Biochemist: The target is a response regulator from Mucilaginibacter, possibly just one domain: MLKLNIFIVEDSPIIAAGLKHLVGRLGHTVVGISESYEDAIVQLELSNIDMVITDIMLSGEKNGIDTGAYIKKHFNIPVIYQSSITDTTIICDAMRTKPIAYLVKPVSRVELSTALLGVEAA

The starting design is a 68-residue minibinder: QNKPRVVKEITPEEDGGYLLELVLTSPEGWQIILSKTIDEERAKEVEKMNQDELKKLFQEMLKEKQNQ

Structure prediction before any mutation:
Amino acid sequence: MLKLNIFIVEDSPIIAAGLKHLVGRLGHTVVGISESYEDAIVQLELSNIDMVITDIMLSGEKNGIDTGAYIKKHFNIPVIYQSSITDTTIICDAMRTKPIAYLVKPVSRVELSTALLGVEAA
Amino acid sequence: QNKPRVVKEITPEEDGGYLLELVLTSPEGWQIILSKTIDEERAKEVEKMNQDELKKLFQEMLKEKQNQ
């Protein structure tokens, strides 16, 4: 079993803690959590990260789709989106950044497990 | 075909129900993943679904998540 170092971008502490717990239950490690795009970029420069799980944030200067695009382009790290957004136009925009998967909140253990296996199979 | 398609998986749960997982996949490798618990009668129906029916079910499940 390949153990991944995963970074989380999520501004809700409760959701981030829940996601960290699920990642741990699946045998992987959360190496960091950021609440913003700006902090995430700094932290990704400082750490060895295999995968980023990010919310799609529509507030601030950049949203989570811009975050995912930047991470893919600048760091070449696989991205999983997790979001409460079900608008198909927004989902399609997110998919153009070529993430591994898009997960709809609330994210279940099975859904996260399947998405993480997609990284290994890719 | 180079079109997205829905892959289904149905597995028994400890409590007698079934976990339905639908994964909309693309030839490019991205996925949208939805799941929910269903009963045995529904599981039998889903096992028989063709791609058009699975895509409709996927859209219904996506809308259900929005309304939860």

How does it sit on the target?

Structural biologist: It has no reliable placement. Every structure and binding effect we discuss is computed, not measured.

Biochemist: Take L62F, in the binder's second helix, with no contacts yet assignable to the leucine. Does predicted binding go down?

Structural biologist: Yes, it goes down. There is still no settled pose to explain why, and the starting design remains the incumbent, our best so far.

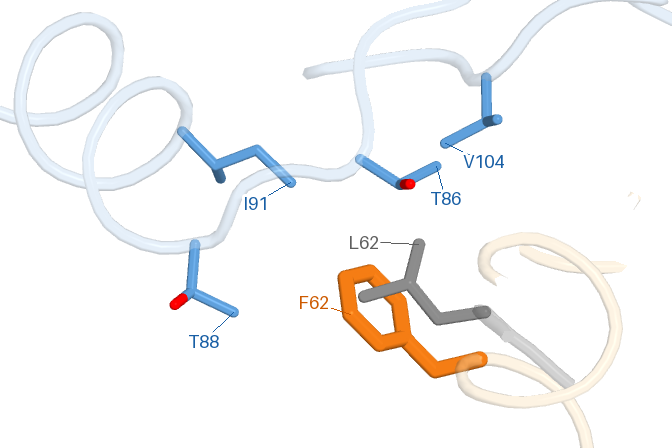
L62F near target T86, I91 and V104, with the old side chain gray, the new one orange and target residues blue. In every panel, a dashed line is a polar contact in that particular model; the text goes by what most predictions agree on, which may be fewer bonds.

Biochemist: E21L and I33N change the binder's second and third strands, also without established contacts. How is predicted binding affected?

Structural biologist: Positively, so both carry forward. Binder L21 rests against target V110 and T114, while binder N33 meets target L103 and E111, hydrogen-bonding to the latter's backbone. Leucine plausibly suits that largely nonpolar patch better than glutamate, but neither mutation can take sole credit.

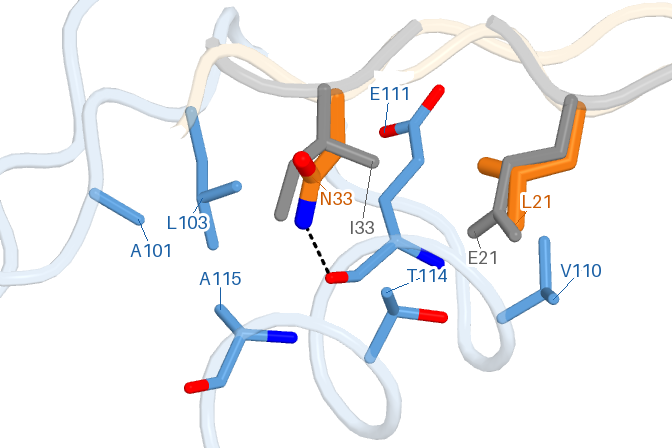
E21L and I33N near target L103, V110, E111 and T114.

Biochemist: Binder Q31, in the third strand, pairs backbone to backbone with target I100 and Y102 and touches A101. What does Q31K do to affinity?

Structural biologist: Predicted affinity falls sharply, and the placement becomes uncertain. Lysine could make the same backbone bonds, so those alone don't explain it.

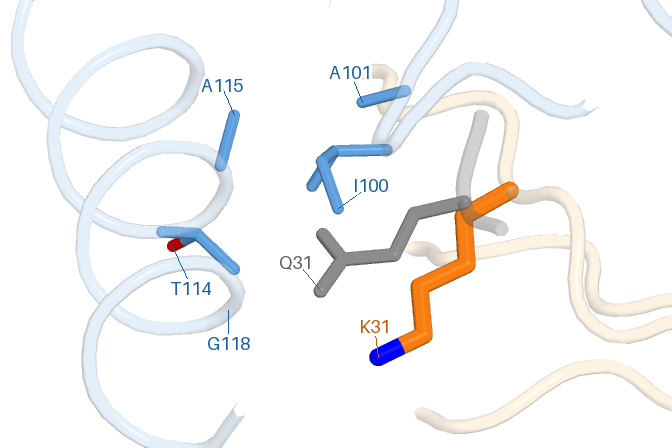
Q31K near target I100, A101 and T114.

Biochemist: Binder Q66, in the second helix, leans on target T86. Is Q66G predicted to improve on the incumbent?

Structural biologist: Yes, greatly, and it is kept. Glycine only grazes T86, but binder L62 now reaches target I91. Removing the side chain may let the helix settle more snugly.

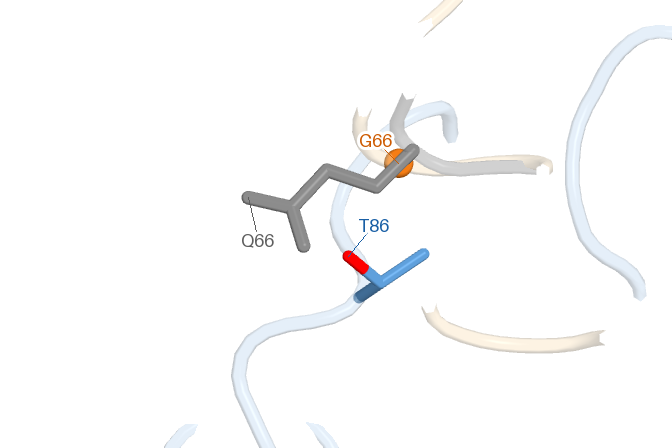
Q66G near target T86.

Biochemist: Binder L19, in the second strand, touches target V110, and binder S35, in the third, hydrogen-bonds to target S108 and E111. Is L19F with S35K likely to gain or lose affinity?

Structural biologist: It is expected to lose a great deal, and no clear pose emerges. Either larger side chain might crowd the target's helix.

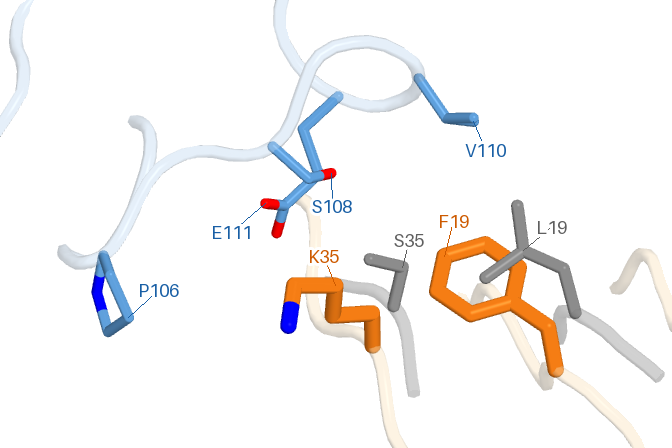
L19F and S35K near target S108, V110 and E111.

Biochemist: With G66 in place, binder Q31 still pairs with target I100 and Y102. Does Q31K make a stronger binder in this setting?

Structural biologist: No, it is predicted to be much weaker, again without reliable placement. Perhaps a positive charge is poorly accommodated beside the paired strands.

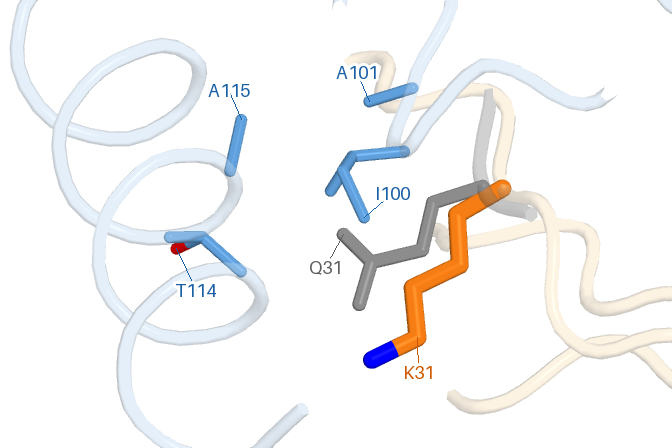
Q31K near target I100, A101 and A115.

Biochemist: Binder V23, in the second strand, just brushes target T114. Does binding drop with V23L?

Structural biologist: Yes, modelled binding drops. Leucine makes fuller contact with T114, so the contacts don't explain the loss; touching more need not mean fitting better.

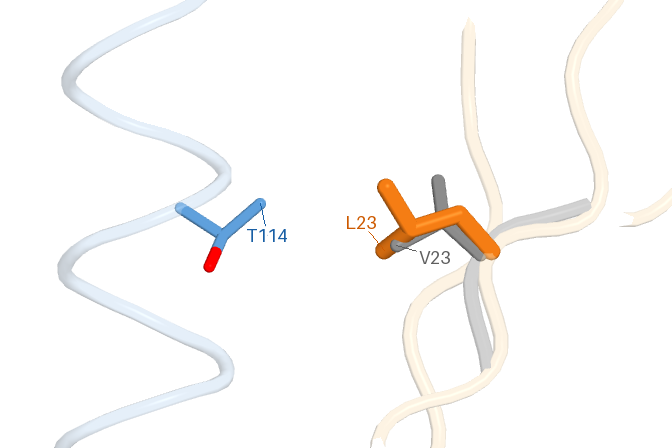
V23L near target T114.

Biochemist: Binder L21 lies against target V110 and T114, and binder W30, in the third strand, against target M95. How do L21Y and W30F together affect binding?

Structural biologist: Very negatively in the prediction, with no dependable pose. Tyrosine may be too bulky for leucine's place, though the two effects can't be separated.

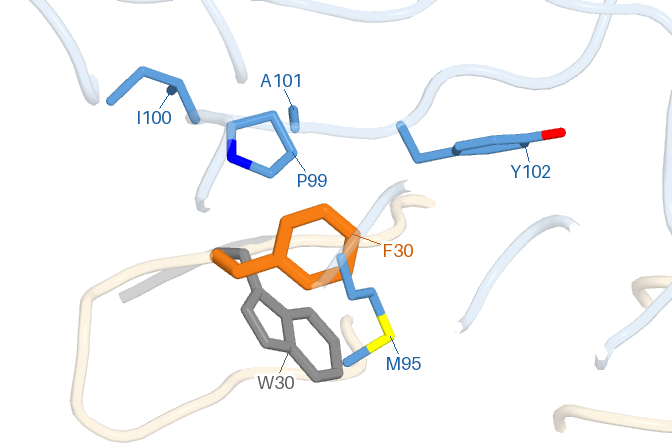
W30F near target M95, P99 and Y102.

Biochemist: Back at binder V23 and its light touch on target T114, how would you evaluate V23E?

Structural biologist: Computed affinity decreases steeply, and the pose is unresolved. Partly burying a carboxylate without a charged partner could be costly.

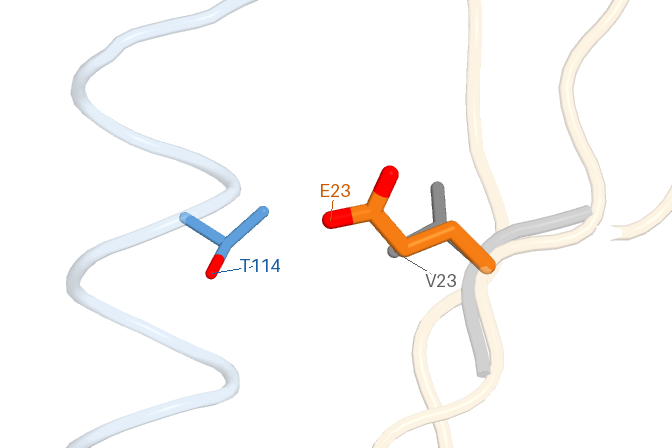
V23E near target T114.

Biochemist: W30I replaces the binder's ring against target M95. Is that a predicted improvement?

Structural biologist: No, roughly equal, so the incumbent keeps W30. Isoleucine contacts target M95, K98 and P99, and binder I32 also reaches M95. An aromatic ring seems unnecessary here.

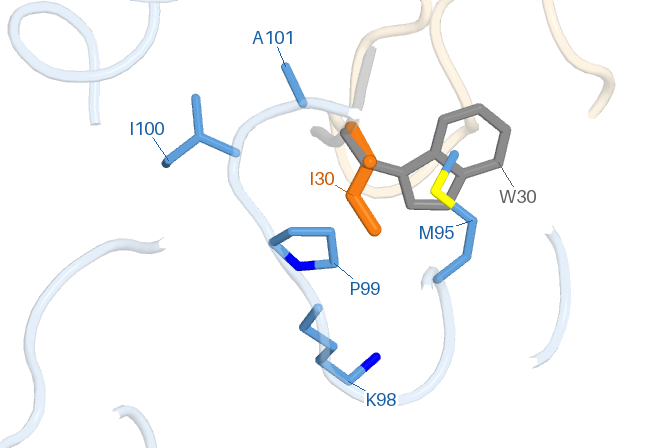
W30I near target M95, K98 and P99.

Biochemist: Binder S35 hydrogen-bonds to target S108 and E111. Should S35T gain or lose affinity?

Structural biologist: It is predicted to lose. Threonine keeps those bonds and adds contact with target V110, while binder N33 reaches target T114. The contacts show no cause, though the extra methyl might strain a close fit.

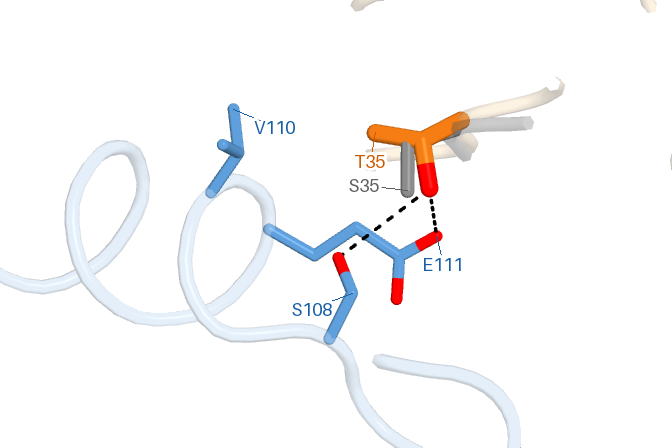
S35T near target S108, V110 and E111.

Biochemist: And S35Y, replacing that same hydrogen-bonding serine? Is that design a stronger binder?

Structural biologist: No, it is modelled as far weaker, with no trustworthy placement. Tyrosine's ring probably holds the hydroxyl too far out and crowds the site.

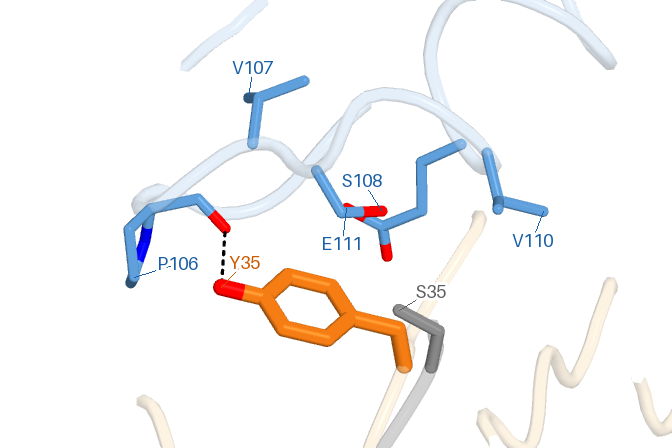
S35Y near target P106, S108 and E111.

Biochemist: Binder L34, in the third strand, sits against target V104. Does L34A lower binding?

Structural biologist: Yes, predicted binding falls a long way, and the pose becomes doubtful. Alanine is presumably too short to cover V104, and may also support the binder's fold less well.

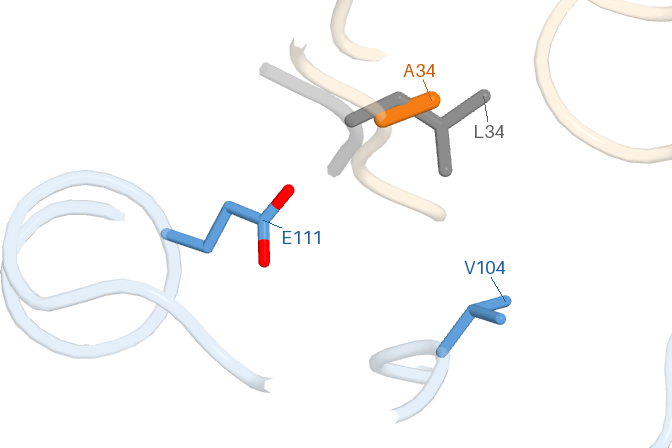
L34A near target V104 and E111.

Biochemist: Besides that contact with target V104, there is binder L62 against target T86 and I91. How does binding respond to L34I with L62D?

Structural biologist: The predicted effect is strongly negative, with no settled arrangement. Aspartate would put charge against nonpolar I91, and isoleucine branches differently from leucine. Either could contribute.

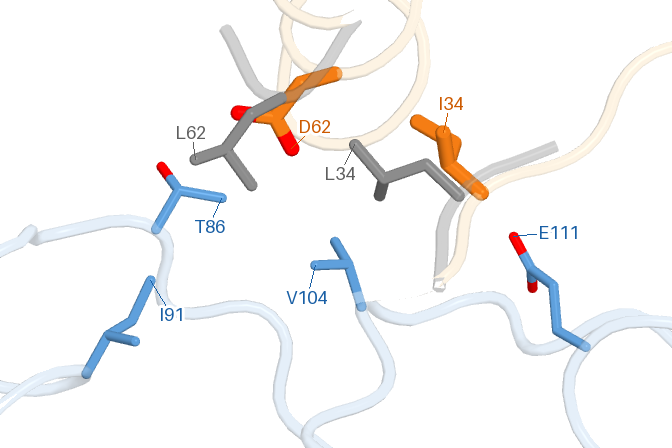
L34I and L62D near target T86, I91 and V104.

Biochemist: Evaluate V23H with L62V, changing the binder residues that skim target T114 and rest on target T86 and I91, respectively.

Structural biologist: Expected affinity decreases greatly, and the binder can't be placed with confidence. Histidine may be too large or polar, or valine too short; this design doesn't distinguish them.

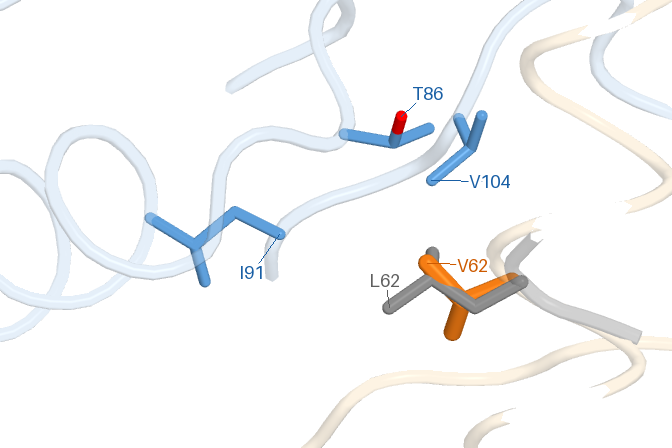
L62V near target T86, I91 and V104.

Biochemist: Binder K65, in the second helix, lies on target V104, hydrogen-bonds to the backbone of V104 and P106, and forms a salt bridge with E111. Would K65E improve on the incumbent?

Structural biologist: No, it is a large predicted step backward, without a clear pose. Glutamate's side chain can't donate those hydrogen bonds and would probably repel E111.

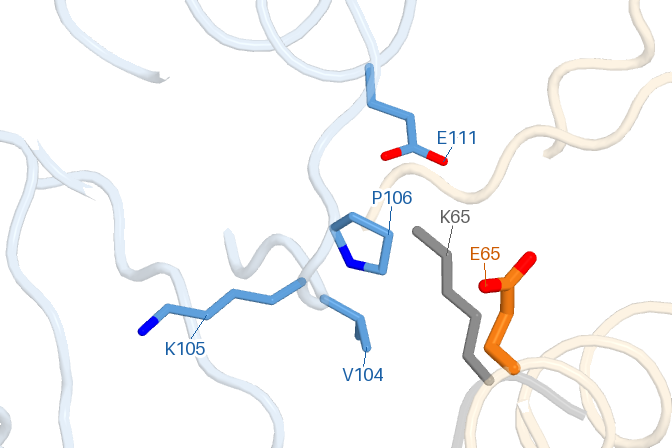
K65E laid onto the earlier design's pose, near target V104, P106 and E111.

Biochemist: L62I with K65V alters both the contact with target T86 and I91 and that lysine's network. Is a gain or a loss likelier?

Structural biologist: A heavy loss is predicted, with uncertain placement. Valine lacks lysine's reach and charge, a plausible cause, but L62I may share the blame.

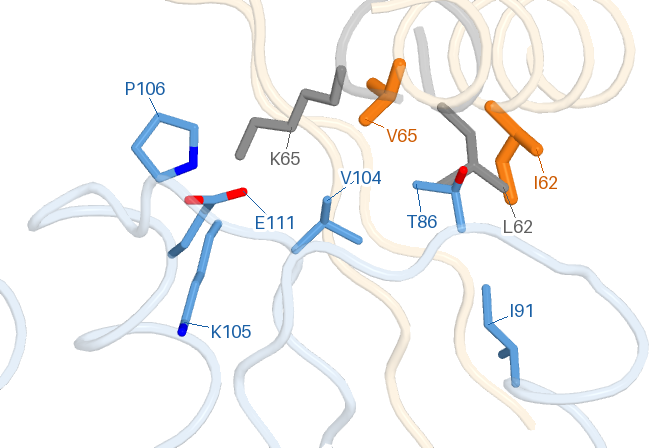
L62I and K65V near target T86, I91, V104 and E111.

Biochemist: Binder L21 contacts target V110 and T114, while binder G29, in the third strand, hardly reaches target I100. Does L21S with G29K bind more strongly?

Structural biologist: No, it is predicted to bind much more weakly. Serine only grazes V110, and lysine merely brushes target I100 and A121. Lost nonpolar packing may be responsible, although neither mutation appears alone.

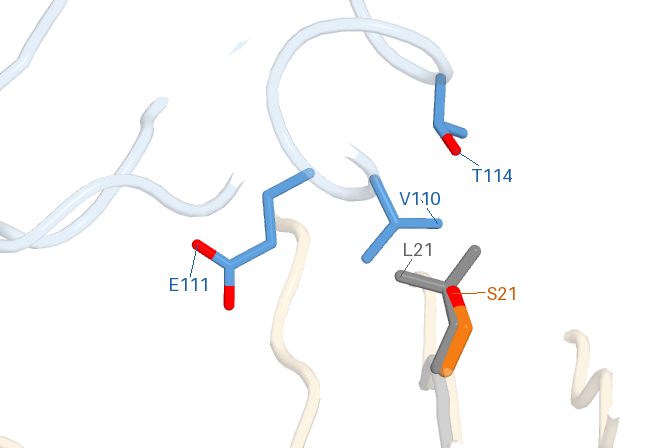
L21S near target V110, E111 and T114.

Biochemist: Binder N33 touches target L103 and E111 and hydrogen-bonds to the E111 backbone. Does binding go down with N33P?

Structural biologist: No, predicted binding goes up, making this the incumbent. Proline gives up the hydrogen bond but contacts target L103, E111 and T114. Binder V23 now packs against T114 as binder L21 leaves it, and binder I32 gains target Y102. The compact, rigid ring may seat the strand better.

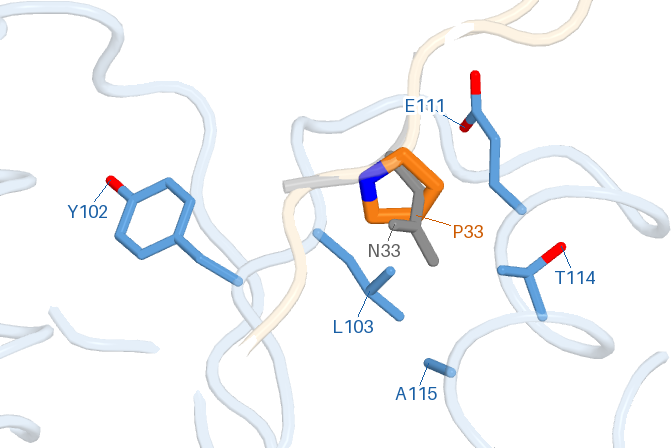
N33P near target Y102, L103, E111 and T114.

Biochemist: Which design is best overall?

Structural biologist: The one carrying E21L, I33P (by way of asparagine) and Q66G. It has a confidently modelled interface and is predicted to bind far better than the start: QNKPRVVKEITPEEDGGYLLLLVLTSPEGWQIPLSKTIDEERAKEVEKMNQDELKKLFQEMLKEKGNQ

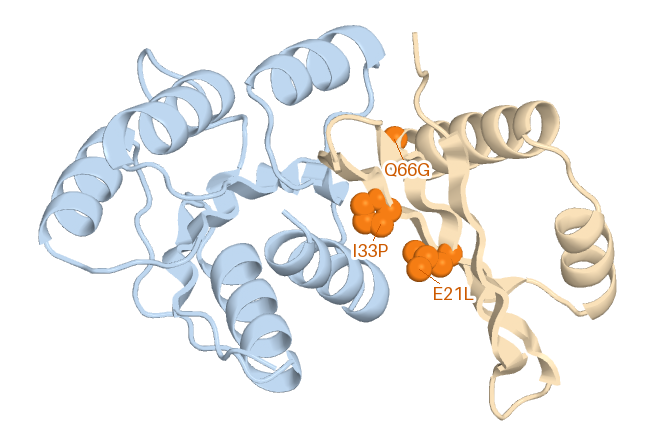
The final complex, with the target pale blue, the binder pale orange and side chains that differ from the start as orange spheres.

Biochemist: So what does this target want from a binder?

Structural biologist: The predictions favor backbone pairing between binder Q31 and target I100 and Y102, surrounded by nonpolar packing. Binder L19, L21 and V23 cover the target helix at V110 and T114, and binder I32, P33 and L34 meet target Y102, L103 and V104. Tryptophan or isoleucine at binder position 30 suits target M95. Binder L62 covers target T86 and I91, apparently helped by glycine at binder position 66.

Around target E111, they favor a small serine at binder position 35 and a long, positive lysine at 65. They disfavor lysine at binder position 31, glutamate at 23 or 65, trimming L34 to alanine, and extra bulk at 23 or 35, even when it adds contact.